The target is cytochrome c from Paenibacillus, possibly a single domain of it, with the sequence: MVFAALAACSAGGGTSPATKAPAATAAESNPAYVKAQDIFTANKCISCHGVDLAGKVGPKSNLQKVGSTMSREQIANQIKNGGGGMQPYKNTLSEEEIGLLTDWLGSKK

The starting design is a 93-residue minibinder with the sequence: QQLSEAEIRRRARRLRRIIRNNANWFAYFARQDPDLAEDLRKMLLIFRIFQEELRQGASVIELDADLSVAIYHLRRLIRRARERGLARDLPFQ

Modelled complex:
């Protein structure tokens, strides 16, 4: 149902350089996770998933426990190739950026 | 850098005008191809969420993200419609 509406976490808003600390309320001490949050915000993923990862476009957009329901490989594949209404990012994000997002989201239990 | 609230509101008014002025064309595109229907649906859904968040006083970061994504789907809808020969030279202004 709402899952198809989630494809909107797109690179189309990439006109704003990430020169500012993320405004997200998550307190991450891990530098790699801070960087992943910056990538997440700069690529407008919060449009569908929310600043709090609670999801704005249906239950499948909730990422708060995604590390408990998907393996690292499944998360990375979802980001790279899209699916279920989410657009692919393999041509928008580097492998390193996808890896950072994957590790960060994988930590969400 | 994030857009100011004033710029966000200006871009939102432009998007609303484009939707209003071209509603029949967009409905036609959606009937012709499921991919076009999906882009239209996503654009309208995210723009509705944007409008509610604007009314509720959401942060500039949230509003910018929603508006940017809605505009992305509009642009992809138009691009794909042109690729399929449905839109030709329509300006969508």
């Amino acid at each position: 149902m709402v899952f198809a509406a989630l494809a909107a976490c797109s690179a189309g808003g990439g006109t704003s350089p990430a020169t500012k600390a993320p405004a997200a309320t998550a307190a991450e001490s891990n530098p790699a996770y801070v960087k992943a949050q910056d990538i997440f915000t700069a690529n407008k993923c919060i449009s569908c998933h929310g600043v709090d990862l609670a999801g704005k476009v249906g239950p499948k957009s909730n990422l708060q426990k995604v590390g408990s329901t998907m393996s690292r490989e499944q998360i990375a594949n979802q980001i790279k190739n899209g699916g279920g209404g989410m657009q692919p990012y393999k041509n928008t994000l580097s492998e390193e950026e996808i890896g950072l997002l994957t590790d960060w989201l994988g930590s969400k239990k | 850098q994030q857009l100011s609230e004033a710029e966000i509101r200006r871009r939102a008014r432009r998007l609303r005008r484009i939707i209003r002025n071209n509603a029949n064309w967009f409905a036609y595109f959606a009937r012709q191809d499921p991919d076009l229907a999906e882009d239209l649906r996503k654009m309208l859904l995210i723009f509705r969420i944007f409008q509610e968040e604007l009314r509720q006083g959401a942060s500039v970061i949230e509003l910018d993200a929603d508006l940017s994504v809605a505009i992305y789907h509009l642009r992809r809808l138009i691009r794909r419609a042109r690729e399929r020969g449905l839109a030709r030279d329509l300006p969508f202004q």

The modelled site centres on target Lys44, Ile46 and Ser47 and a loop carrying Val51, Lys56 and Val57. From the binder's third helix, Asp64 forms a salt bridge with target Lys44, while Asp66 pairs with Lys56 and hydrogen-bonds to Ser47. Binder Ala65, Ser68 and Val69 cover the centre of the site, and Glu62, Tyr72 and His73 reach target Val51, Gln87 and Ala8, respectively. The second helix sets Leu45 against target Val57 and pairs Glu53 with Lys56. All structures and binding outcomes described here are computed rather than measured.

## Variant 1: position 73

After His73Phe, the binder is predicted to lose affinity relative to the starting design. Binder His73 rests against target Ala8, whereas the phenylalanine variant cannot be placed reliably on the target. The substitution keeps a ring and removes its polar nitrogens, but the contacts do not explain why this is costly here. The starting design is retained.

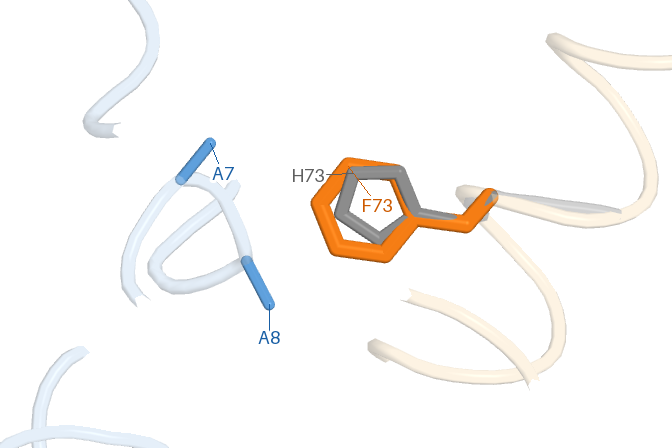
His73Phe laid onto the earlier pose near target Ala7 and Ala8, with the old side chain in gray, the new one in orange and target residues in blue. These views use one predicted model apiece and draw its polar contacts as dashes; the discussion ignores those that don't recur across predictions.

## Variant 2: positions 49, 64 and 65

Ile49Leu + Asp64Ser + Ala65Lys is expected to give a far poorer binder than the starting design, which stays in place. No dependable binding mode emerges. Serine lacks the charge that pairs Asp64 with target Lys44, and lysine puts a long cation where Ala65 fits against target Lys44, Ile46 and Ser47. Repulsion and crowding are plausible, though neither can be separated from the change at Ile49, which grazes target Lys56 and Val57.

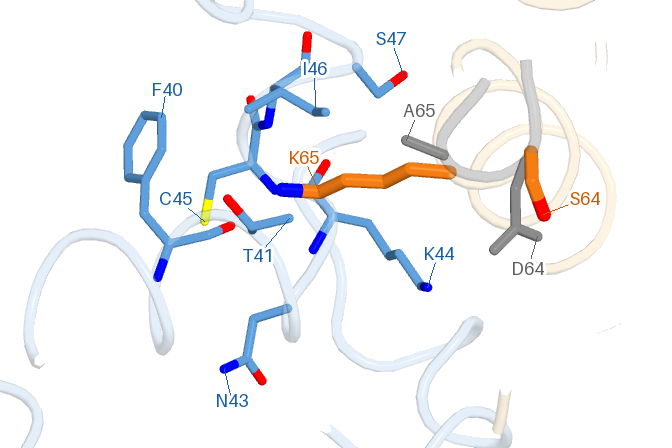
Ala65Lys and Asp64Ser laid onto the earlier pose, beside target Lys44, Ile46 and Ser47.

## Variant 3: position 53

With Glu53Asp, the starting design is predicted to be outperformed. Both acids form a salt bridge with target Lys56, but aspartate is one methylene shorter, and the binder shifts on the target. The shorter side chain may hold the charge pair with less flexibility or allow a better seating of the helices. Asp53 is carried forward into the best design so far.

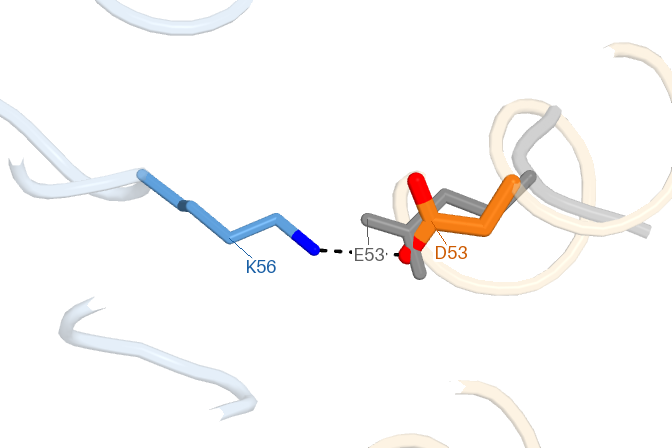
Glu53Asp beside target Lys56, with the old binder laid onto the new pose.

## Variant 4: positions 65, 69 and 72

Ala65Gln + Val69Gln + Tyr72Ser brings a large loss in predicted affinity relative to the best design so far. Binder Ala65 and Val69 both lie against target Ser47, and Tyr72 against Gln87, but the variant finds no convincing orientation. The glutamines may be too long for this close approach, while serine gives up the aromatic surface. The set is discarded.

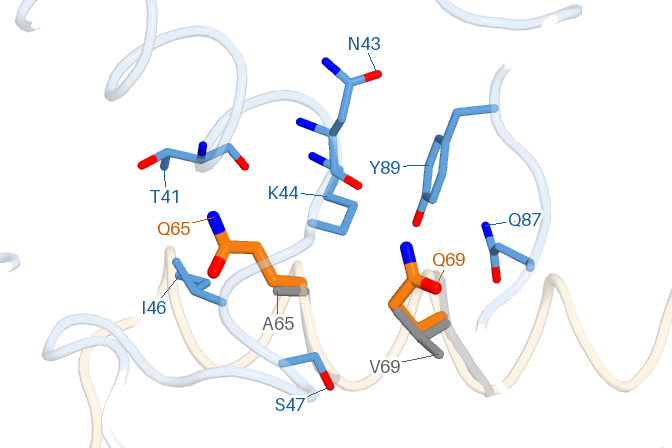
Val69Gln and Ala65Gln laid onto the earlier pose, near target Lys44, Ile46, Ser47 and Gln87.

## Variant 5: positions 25, 45 and 46

Trp25Asn + Leu45Trp + Ile46His yields a much poorer modelled binder than the best design so far and is not kept. Position 25 has no lasting target contact in either form. Trp45 presses against target Val57, which Leu45 only brushes, while His46 keeps the faint contacts of Ile46 with target Ser47 and Cys48 but loses Val57. The pose also moves. Replacing hydrophobic residues at 25 and 46 may disturb the binder's own packing, although the added bulk at 45 could also be responsible.

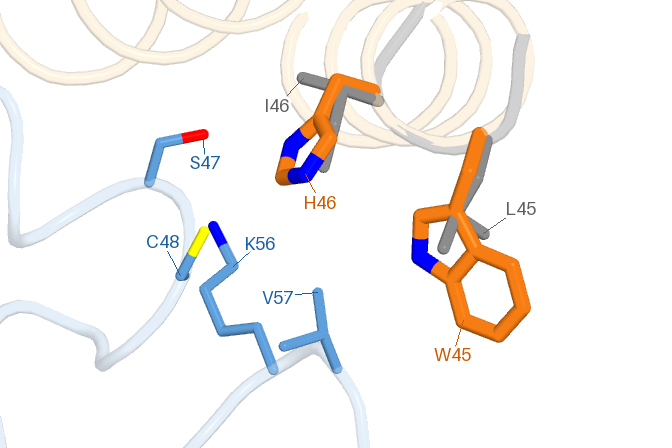
Leu45Trp and Ile46His near target Ser47, Cys48 and Val57, with the old binder laid onto the new pose.

## Variant 6: position 69

If Val69Lys is introduced, the best design so far is expected to remain the better binder. Valine sits against target Ser47. In a shifted pose, lysine keeps that contact, adds target Lys44 and hydrogen-bonds to Gln87 and Tyr89. The cost of confining a flexible cation beside another lysine may outweigh these new interactions, and Val69 stays.

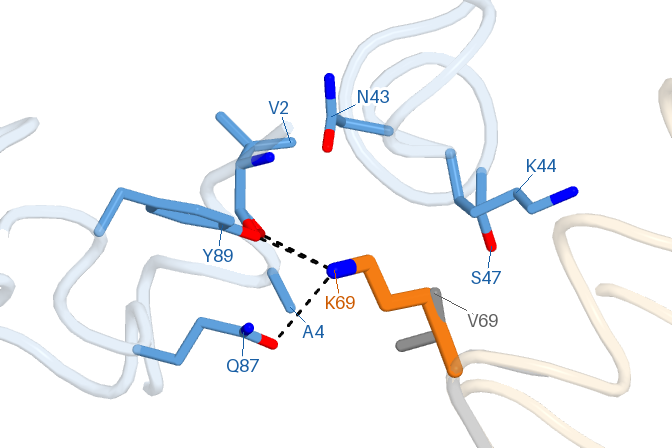
Val69Lys among target Lys44, Ser47, Gln87 and Tyr89, with the old binder laid onto the new pose.

## Variant 7: position 38

After Glu38Thr, computed affinity is about level with that of the best design so far. The marginal contact of Glu38 with target Gly85 disappears, and the binder resettles with Ile49 against target Lys56. These changes may offset each other, or both may matter little. The substitution is not adopted.

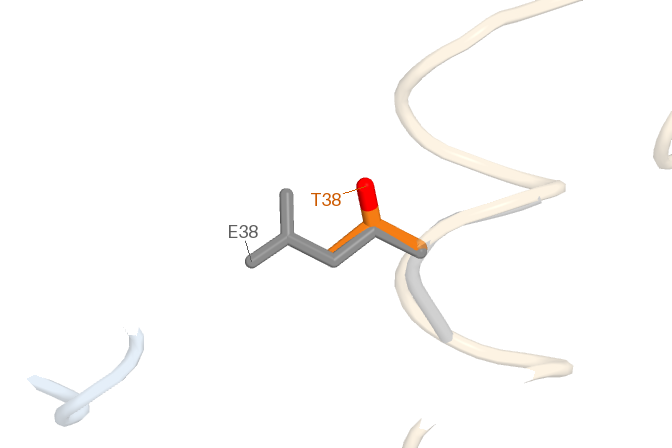
Glu38Thr with the old binder laid onto the new pose and no target residue close enough to draw.

## Variant 8: positions 42, 64 and 66

Lys42Ala + Asp64Ile + Asp66Gln is predicted to make a far weaker binder than the best design so far. In that design, Lys42 lies against target Gly85 and hydrogen-bonds to its backbone, Asp64 pairs with target Lys44, and Asp66 bonds to target Ser47. The variant has no well-defined placement, plausibly because these polar anchors are disrupted together, and it is set aside.

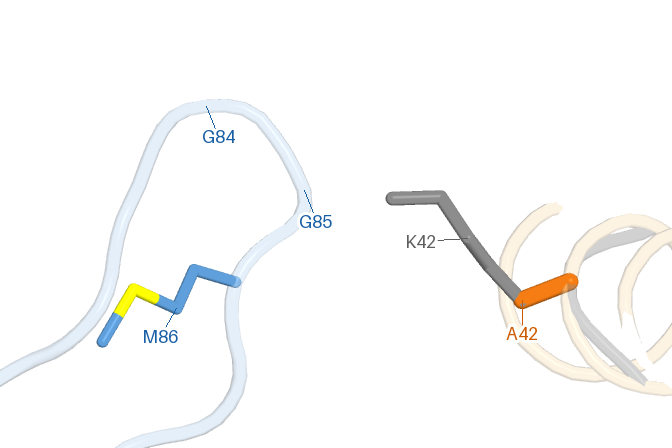
Lys42Ala laid onto the earlier pose, beside target Gly84, Gly85 and Met86.

## Variant 9: position 49

Against Ile49Trp, the best design so far remains much the better binder in the prediction. Ile49 only skims target Lys56 and Val57, yet with tryptophan the arrangement of the complex becomes uncertain. A light contact need not imply spare room, and the indole may crowd this target loop or the binder's own helices. Ile49 is kept.

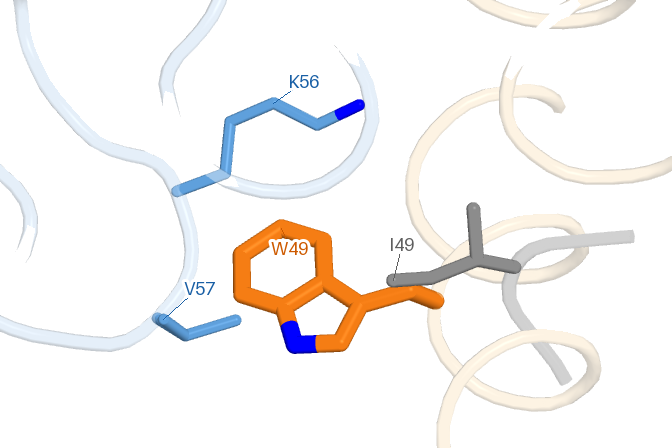
Ile49Trp beside target Lys56 and Val57.

## Variant 10: positions 42, 61 and 66

After Lys42Arg + Ile61Thr + Asp66Asn, predicted affinity falls far below that of the best design so far. The original residues bond to the target Gly85 backbone, lightly touch Thr41 and Ile46, and bond to Ser47, respectively. Their replacements cannot be positioned with confidence and are dropped. Asparagine can still hydrogen-bond but has no charge, which suggests that the acid at 66 matters, although this variant does not isolate it.

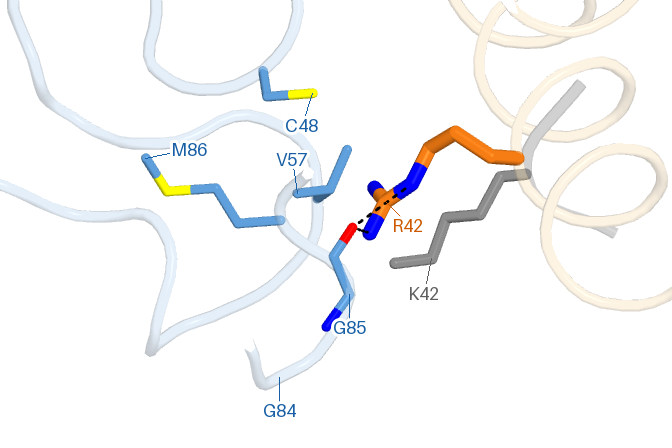
Lys42Arg near target Cys48, Val57 and Gly85.

## Variant 11: positions 42, 62 and 73

Lys42Trp + Glu62Met + His73Phe is expected to give a far better binder than the best design so far. As the pose shifts, Trp42 gives up the lysine's backbone hydrogen bond but lies against target Ala8, Val57 and Gly85. Met62 meets target Ile46 and Lys56, whereas Glu62 meets Val51. Position 73 trades a faint contact with target Gln87 for one with Gly85.

Broader nonpolar packing at 42 and 62 is a reasonable explanation, particularly as His73Phe alone is unfavorable in the starting design. Credit nevertheless belongs to the combination, and all three substitutions are carried forward.

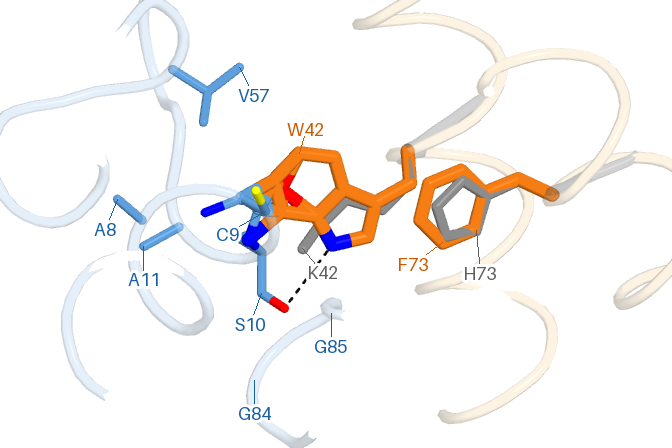
Lys42Trp and His73Phe near target Ala8, Val57 and Gly85, with the old binder laid onto the new pose.

## Variant 12: position 2

With Gln2Leu, the best design so far is roughly matched in predicted binding. This loop position near the binder's amino terminus makes no persistent target contact with either side chain, which probably explains the indifference. Gln2 is retained.

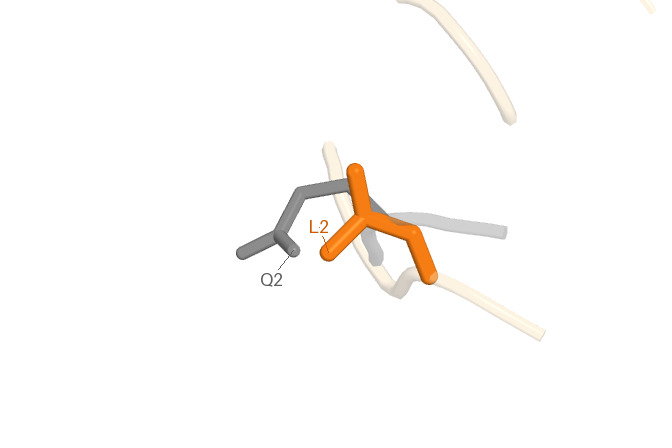
Gln2Leu with the old binder laid onto the new pose and no target residue near enough to show.

## Variant 13: positions 49, 53 and 56

Ile49Leu + Asp53Val + Gln56Ile causes a steep loss in computed affinity relative to the best design so far and is rejected. No reliable complex is obtained. Before substitution, binder Gln56 has no stable target contact and Ile49 only slight ones, so the likeliest cause is that valine cannot replace the salt bridge from Asp53 to target Lys56. However, Ile49Leu also occurs in variant 2 and may contribute to both losses.

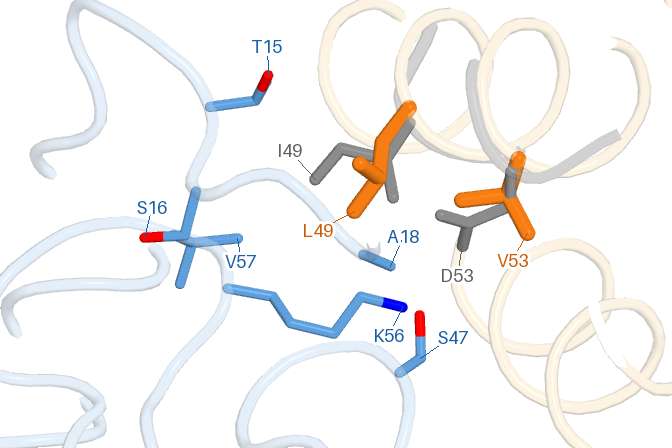
Ile49Leu and Asp53Val laid onto the earlier pose, near target Ser47, Lys56 and Val57.

## Variant 14: positions 42, 56 and 73

Trp42Tyr + Gln56Asp + Phe73Asn gives a binder modelled as on par with the best design so far. Tyr42 keeps target Gly85 but loses Ala8 and Val57, binder position 56 remains unengaged, and Asn73 brushes Gly85 as phenylalanine does. Binder Arg76 gains a hydrogen bond to the Gly85 backbone, which may compensate for the smaller ring at 42. The variant is not adopted, but it suggests that neither Trp42 nor Phe73 is uniquely required.

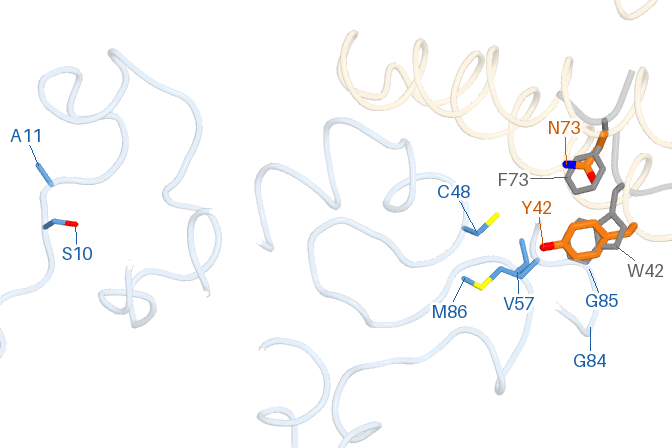
Trp42Tyr and Phe73Asn near target Val57, Gly84 and Gly85.

## Variant 15: positions 59, 66 and 72

If Ser59Trp + Asp66Ser + Tyr72Thr is introduced, the best design so far is predicted to stay far ahead. Ser66 loses the salt bridge to target Lys56 and the hydrogen bond to Ser47, and Thr72 scarcely reaches target Gln87. Binder Trp59, Ile61 and Met62 gain contacts with target Pro22, Thr41 and Val51, respectively. This added packing apparently cannot replace what Asp66 and Tyr72 provide, and the set is discarded.

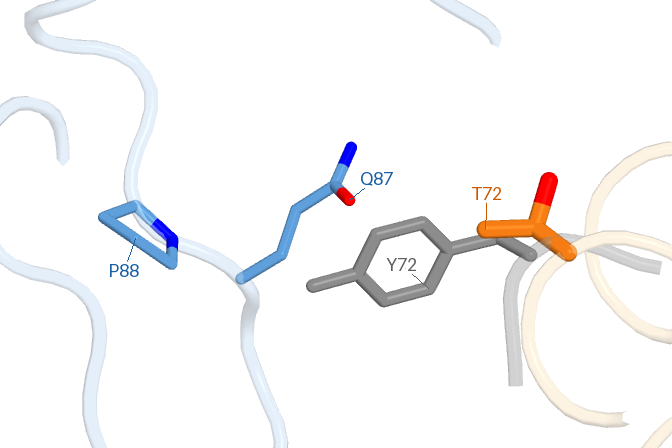
Tyr72Thr beside target Gln87 and Pro88.

## Variant 16: position 66

After Asp66Glu, the binder shows lower predicted affinity than the best design so far. Glutamate preserves the salt bridge with target Lys56 and still touches Ser47, but the hydrogen bond to that serine is lost. Charge alone therefore seems insufficient, with aspartate's shorter reach suiting both partners at once. Asp66 stays.

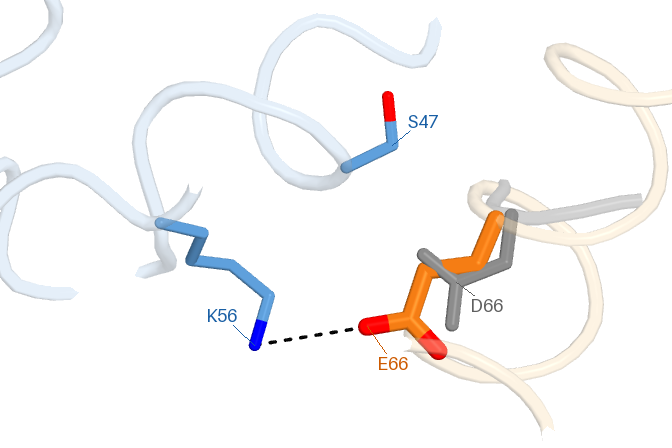
Asp66Glu beside target Ser47 and Lys56.

## The resulting design and the target's preferences

The best design overall is variant 11, which carries Glu53Asp + Lys42Trp + Glu62Met + His73Phe. Its interface is modelled with confidence, and it is predicted to bind far better than the starting design.

Its sequence is: QQLSEAEIRRRARRLRRIIRNNANWFAYFARQDPDLAEDLRWMLLIFRIFQEDLRQGASVIMLDADLSVAIYFLRRLIRRARERGLARDLPFQ

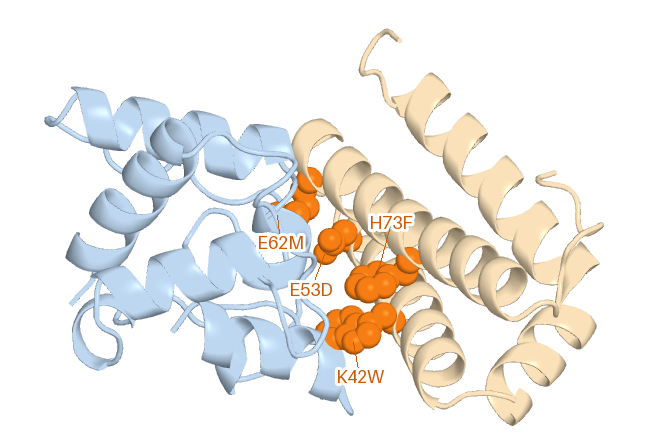
The final complex, with the target in pale blue, the binder in pale orange and side chains that differ from the start as orange spheres.

The predictions favor acidic residues facing the target's lysines: binder Asp53 and Asp66 at Lys56, and Asp64 at Lys44. Single substitutions support aspartate over glutamate at both 53 and 66, whereas the evidence for Asp64 comes only from combinations. Near target Ser47, they favor compact nonpolar residues, with Val69 preferred to lysine and Ala65 replaced only in unfavorable combinations.

Around this centre, the favored binder has an aromatic residue at 42 against target Gly85, Leu45 against Val57, Met62 against Ile46 and Lys56, Ser68 against Lys44, and Tyr72 against Gln87, though their individual contributions are unresolved. Binder positions 2 and 38 tolerate the changes tried. The predictions argue against neutralizing the interface aspartates, placing long or cationic side chains at 65 and 69, putting tryptophan at 49 or shrinking Tyr72, even where new contacts appear in exchange.